Nanobody variants against a YecA family protein

The target is a YecA family protein from Gammaproteobacteria: MATALPDHDDIADLFVRLGALYPPAELHGFFVGQVVVGERIDEKQLREQAAQLLDVDSFGDADWPHLLRLYQVAVEQLGGDIGAMTLFLPGDDVDLDQRVSAVGSWCQGFLTGFAMAGKQREKNEGAQQYSTTVSEVLTDIAAISQAGLDTEQSEEAERQFSELVSYLEMAVVSVFVECCSQARRAGEHPAPKQVH

The starting nanobody is: EVQLVESGGGVVQPGGSLRLSCAASGFTVFGVLMSWVRQAPGKGPEWVSSIFSAFGGTLYADSVKGRFTISRDNSKNTLYLQMNSLRPEDTALYYCARDHVLWGVYDGDYSSQGTLVTVSS

None of these binders has been made or assayed; all structures and binding effects are computed predictions.

1. If the parent sequence, initially the starting nanobody, acquires S53A, which way does predicted binding move? Sharply downward. Binder S53 rests against target E136 and hydrogen-bonds to D140 through both backbone and side chain. With alanine, no reliable complex emerges, perhaps because the hydroxyl's bond matters in this setting. Serine stays.

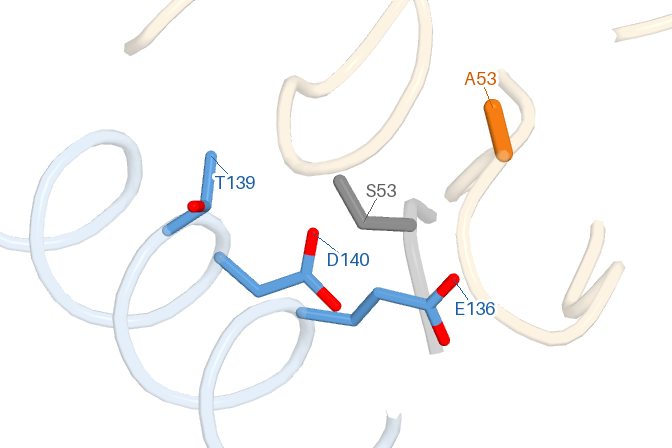
S53A near target E136, T139 and D140, with the old side chain gray, the new one orange and target residues blue. These views use one predicted model apiece and draw its polar contacts as dashes; some don't hold up in repeat predictions, and the text doesn't count them.

2. Does H100L affect how the binder holds the target? It seems to: predicted binding improves. Histidine has no stable partner, whereas leucine lies against target I144 and L164. These nonpolar helix residues probably suit a hydrocarbon side chain better than a polar ring. H100L joins the parent sequence.

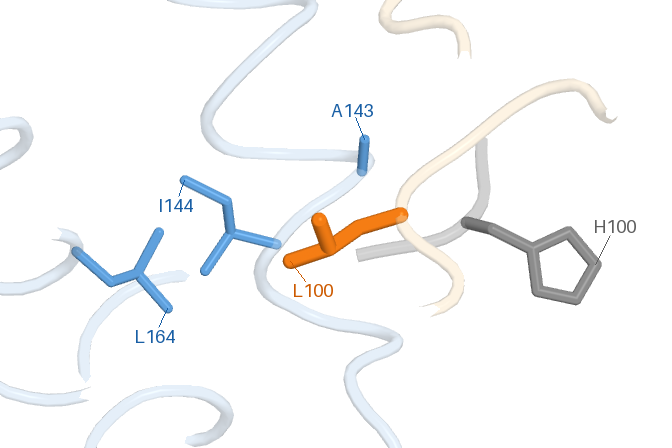
H100L with target A143, I144 and L164.

3. Is predicted binding preserved, improved or reduced following F52L+L100H? Greatly reduced. Binder F52 covers target D140, I144, L164 and Y167, sharing I144 and L164 with binder L100. The variant cannot be placed with confidence. Undoing the previous step probably contributes, leaving the share of F52L unclear. Neither is kept.

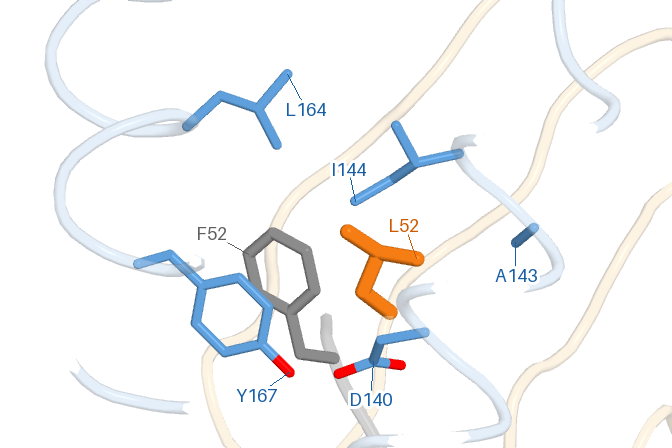
F52L with target D140, A143, I144, L164 and Y167.

4. Does A54Y+W103F tighten or loosen the modelled complex? It loosens it severely. Binder A54 sits against target E136 and V137, while binder W103 contacts target V100, T151, A157, Q160, F161 and L164. Tyrosine adds bulk, and phenylalanine cannot make tryptophan's hydrogen bond to Q160. Either could explain why no dependable arrangement appears, and both are dropped.

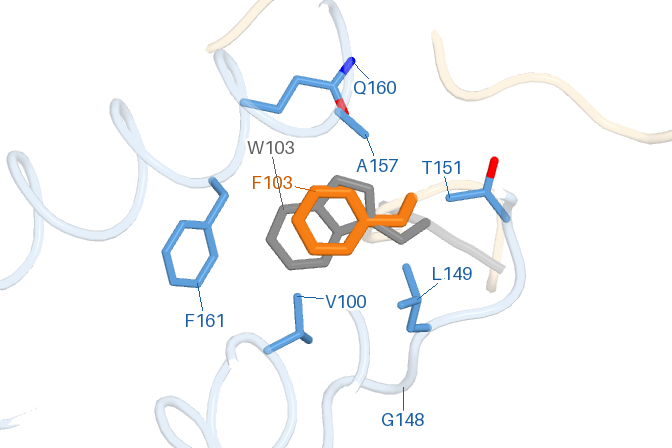
W103F among target V100, L149, A157, Q160 and F161.

5. Would the S53D variant be preferred over the parent sequence? No, the parent is predicted to bind far better. Binder S53 touches target E136 and now bonds to D140 only through the backbone. Aspartate brings negative charge beside these acids, and repulsion may be why the variant has no convincing fit.

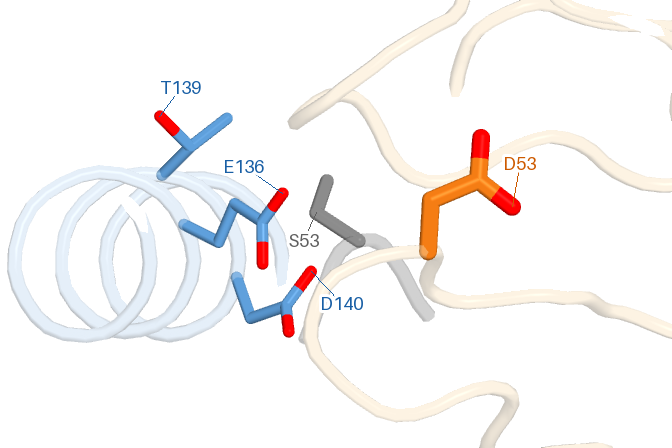
S53D beside target E136, T139 and D140.

6. If the parent sequence takes on W103S, where is binding expected to go? Steeply downward. Tryptophan spreads across a largely nonpolar patch that includes target V100, F161 and L164. Serine is probably too small and polar to cover it, and the binder's placement becomes uncertain. Tryptophan stays.

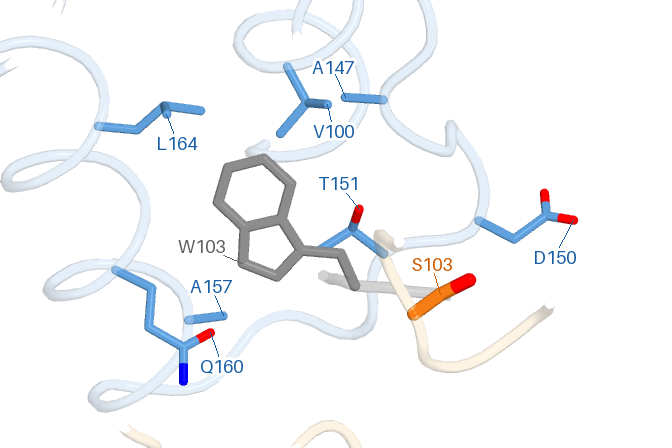
W103S with target V100, T151, A157, Q160 and L164.

7. Does W103M make a difference to binding? Apparently so: predicted binding weakens greatly. Methionine still reaches target V100 and L164, and its backbone hydrogen-bonds to the target loop at G148 and L149. However, contacts with target T151, A157, Q160 and F161 disappear, and binder L33 leaves target A143. A flexible nonpolar chain seems a poor replacement for the broad ring, which is retained.

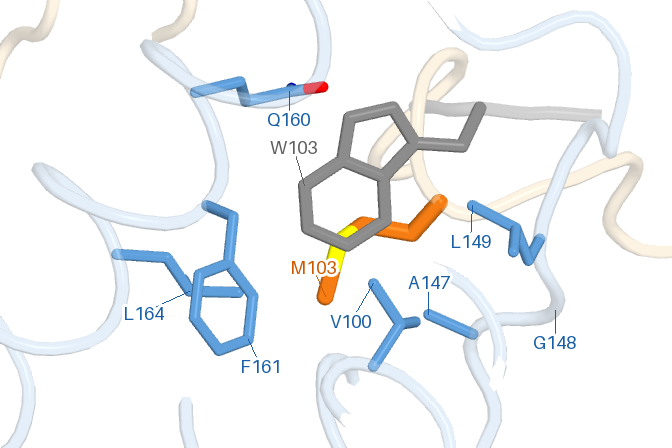
W103M with target V100, G148, L149, Q160, F161 and L164.

8. After F52N, is modelled binding maintained, strengthened or reduced? Reduced by a wide margin. The phenyl ring lies against target D140, I144, L164 and Y167, while the asparagine variant yields no trustworthy complex. A small polar amide probably matches this mostly hydrophobic surface poorly, and phenylalanine remains.

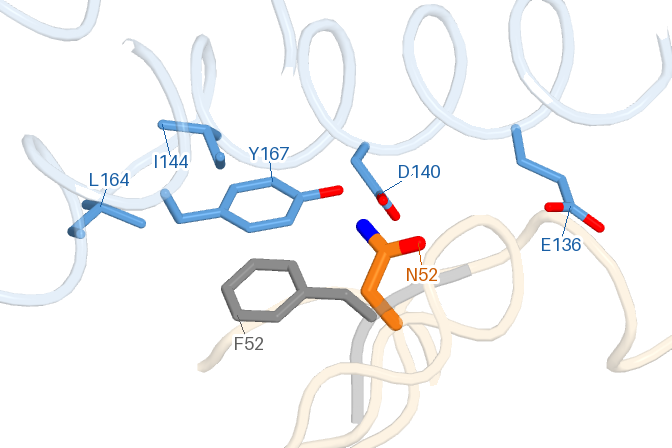
F52N near target D140, I144, L164 and Y167.

9. In the model, does S53L tighten or loosen the complex? It loosens it greatly. Serine fits close to target E136, with a backbone bond to D140, and leucine leaves no well-defined binding geometry. Its branched side chain may be too large for this spot. The parent sequence stands.

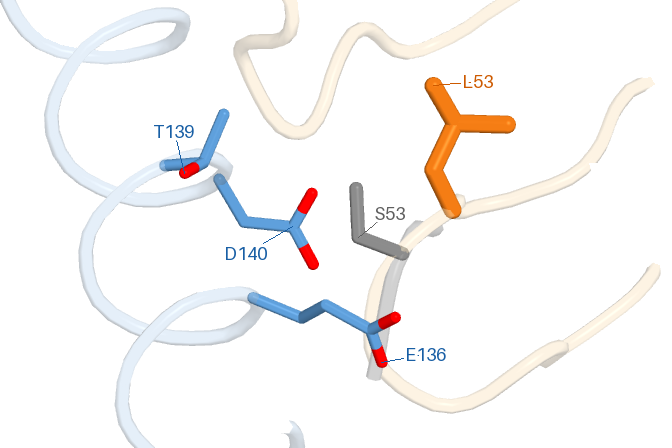
S53L beside target E136, T139 and D140.

10. Would L33R+L59Y be favored over the parent sequence for engaging the target? No, the parent's computed binding is much stronger. Binder L33 meets target A143, and binder L59 meets target E163. With larger, more polar replacements, the binder finds no reliable position. The effects cannot be separated, and both leucines stay.

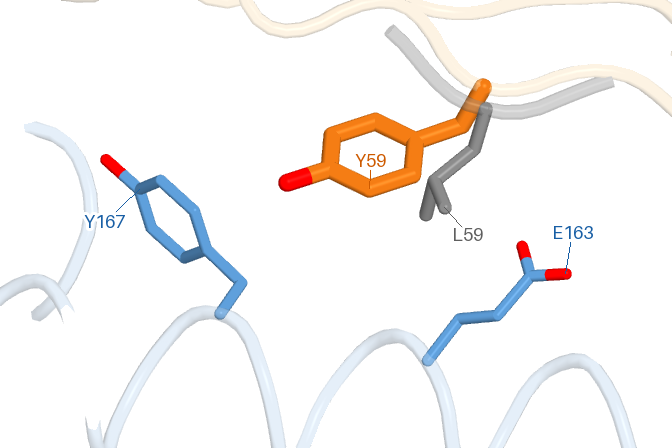
L59Y with target E163 and Y167.

11. With G31S+V32H added to the parent sequence, which way does predicted binding shift? Upward. Binder position 31 only grazes target T139 as either glycine or serine. At binder position 32, histidine settles against T139, which valine hardly reaches. That fuller contact may explain the gain, although neither substitution is tried alone. Both are carried forward.

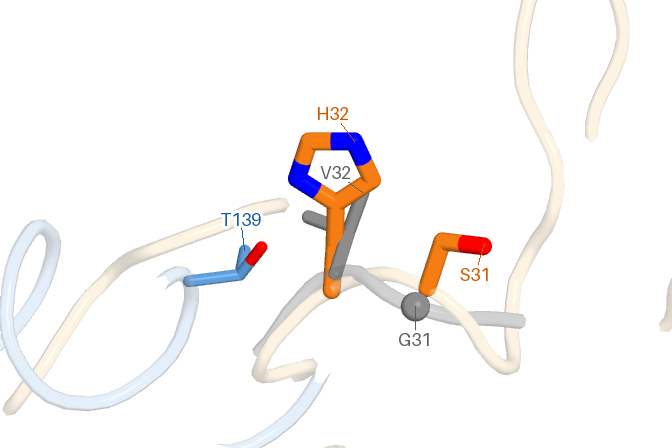
G31S+V32H next to target T139.

12. Does A54Y on its own affect binding? It seems to: modelled binding falls sharply. Tyrosine keeps alanine's contacts with target E136, V137 and D140, adds T133, Y167 and A171, and hydrogen-bonds to S174. Meanwhile, binder F55 loses target T133, V137 and A171. The new ring appears to displace its neighbor, so its added contacts come at a cost. Alanine stays.

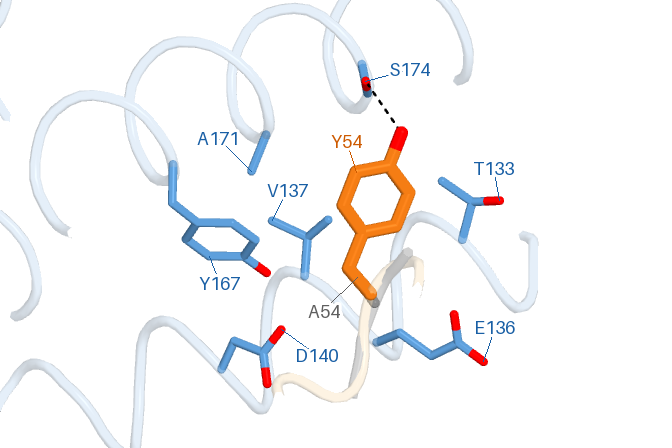
A54Y among target T133, V137, Y167, A171 and S174.

13. Is computed binding preserved, improved or reduced following W103D? Heavily reduced. Tryptophan here contacts target V100, L149, Q160, F161 and L164, with hydrogen bonds to Q160 and the D150 backbone. Aspartate merely brushes L149 and Q160, and is probably too short and charged for the patch. Elsewhere, binder D99 gains target A143, and binder K65 nears the similarly charged target R159. The substitution is discarded.

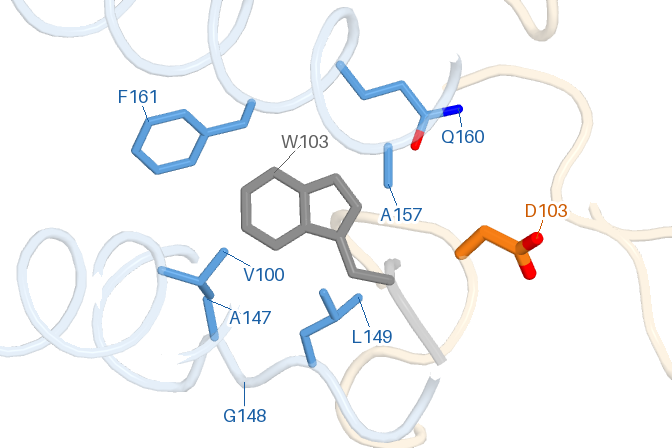
W103D with target V100, L149, Q160 and F161.

14. Does F52I+S53M make the modelled complex tighter or looser? Much looser, with no credible arrangement remaining. Isoleucine removes the ring that covers target D140, L164 and Y167, while methionine puts a long chain beside target E136. Lost coverage, crowding or both could be responsible, and neither substitution is kept.

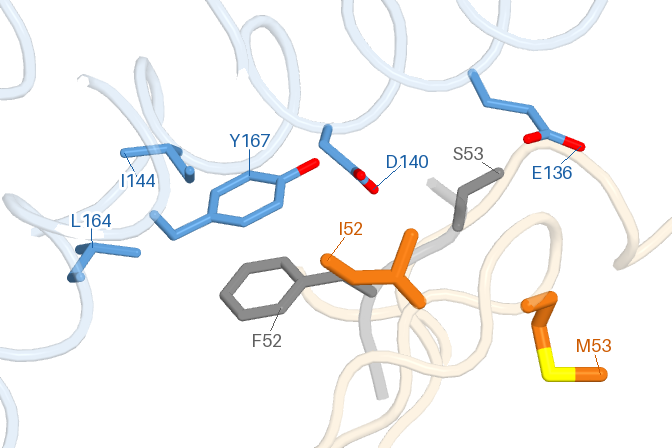
F52I+S53M near target E136, D140, L164 and Y167.

15. Would S31E+L59K be chosen over the parent sequence? No, the parent is expected to bind far better. Binder S31 skims target T139, and binder L59 leans on target E163. Lysine could in principle pair with that glutamate, but the variant's placement is too uncertain to show such a bond or reveal which new charge does the harm.

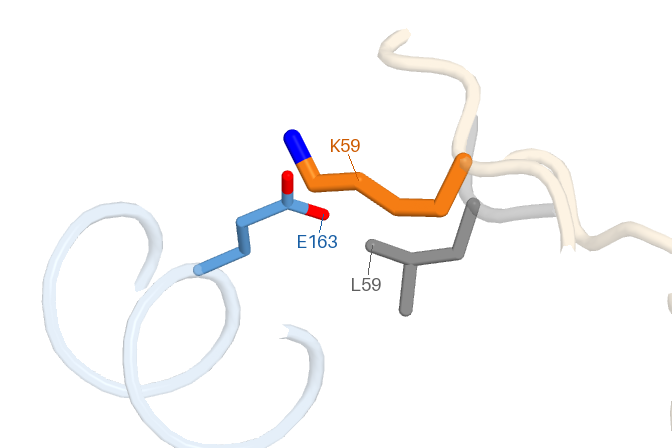
L59K beside target E163.

16. If the present parent sequence acquires S53A, which direction does predicted binding take? Upward. Alanine keeps the contact with target E136 and the backbone bond to D140. Binder D99 gains target A143, while binder K65 loses its salt bridge to target E163. Unlike in step 1, the serine being replaced makes no side-chain bond to D140, so its hydroxyl may now be dispensable. S53A is carried forward.

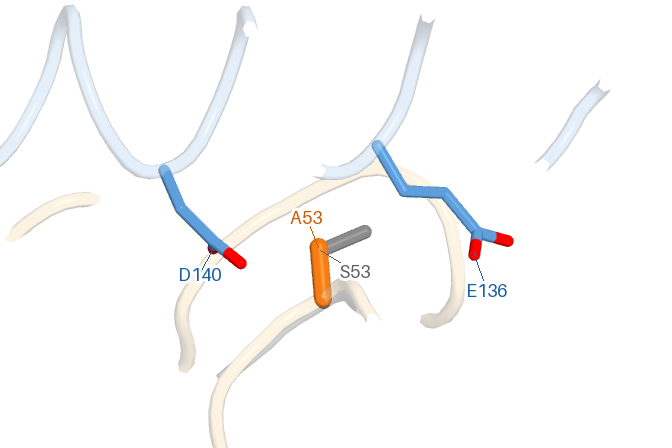
S53A with target E136 and D140.

17. Does W103T alter how the binder engages the target? It appears to: predicted binding weakens. Threonine makes only glancing contact with target Q160, giving up tryptophan's hydrogen bonds and its hold on V100, L149, F161 and L164. Like the other small replacements, it probably cannot span the patch. Tryptophan is retained.

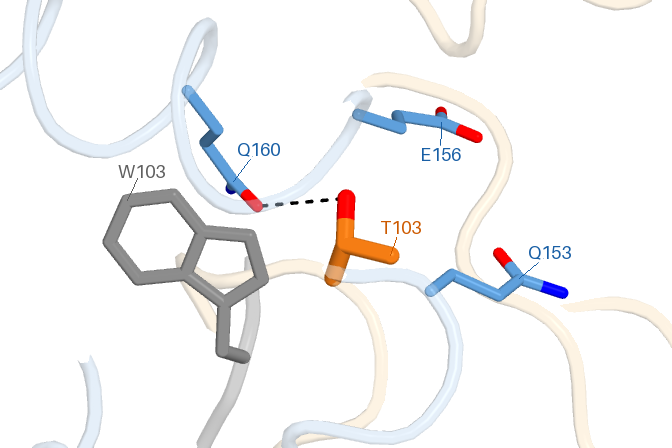
W103T near target Q153, E156 and Q160.

18. Following V105S+D107R, is predicted binding preserved, improved or reduced? Improved. Serine lightly touches target loop residues G148 and D150, where valine has no lasting contact. Binder position 107 has no stable target partner before or after, and binder W47 loses target Q160. These contacts do not explain the gain or single out either substitution. Both are kept.

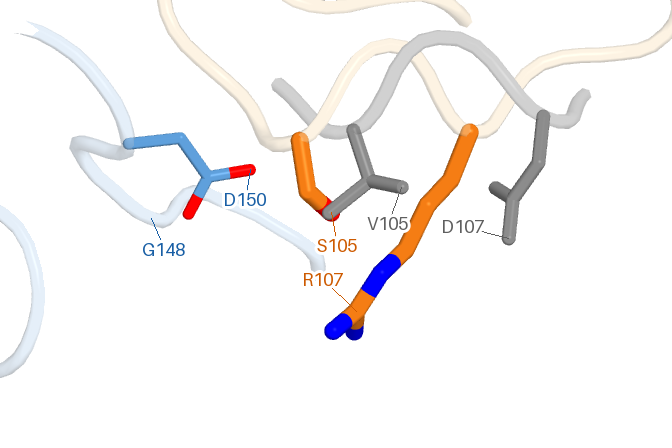
V105S+D107R with target G148 and D150.

The best design of the series carries G31S+V32H+S53A+H100L+V105S+D107R and is predicted to bind far better than the starting nanobody: EVQLVESGGGVVQPGGSLRLSCAASGFTVFSHLMSWVRQAPGKGPEWVSSIFAAFGGTLYADSVKGRFTISRDNSKNTLYLQMNSLRPEDTALYYCARDLVLWGSYRGDYSSQGTLVTVSS

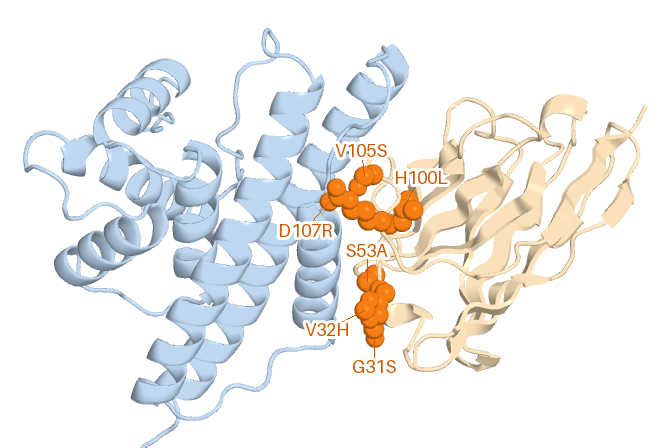
The whole final complex, with the target pale blue, the binder pale orange and side chains that differ from the start as orange spheres.

What does this target want from a binder? The predictions favor aromatic side chains on its nonpolar helical surfaces. Binder W103 covers target V100, L149, F161 and L164 and hydrogen-bonds to Q160, while binder F52 covers target L164 and Y167. Binder F55, never varied here, lies across target T133, V137, M170 and A171. Between the phenylalanines, small residues are favored at binder positions 53 and 54, with backbone bonds to target D140. The choice of serine or alanine at 53 depends on the surrounding sequence.

Around this core, the predictions favor leucine over histidine at binder position 100, although its direct contacts do not persist in the final model. They also favor keeping binder L33 and L59 and adopting G31S+V32H and V105S+D107R, each supported only as a pair. They argue against shrinking W103, removing the ring at 52, placing bulk or negative charge at 53, and crowding F55 with a large residue at 54.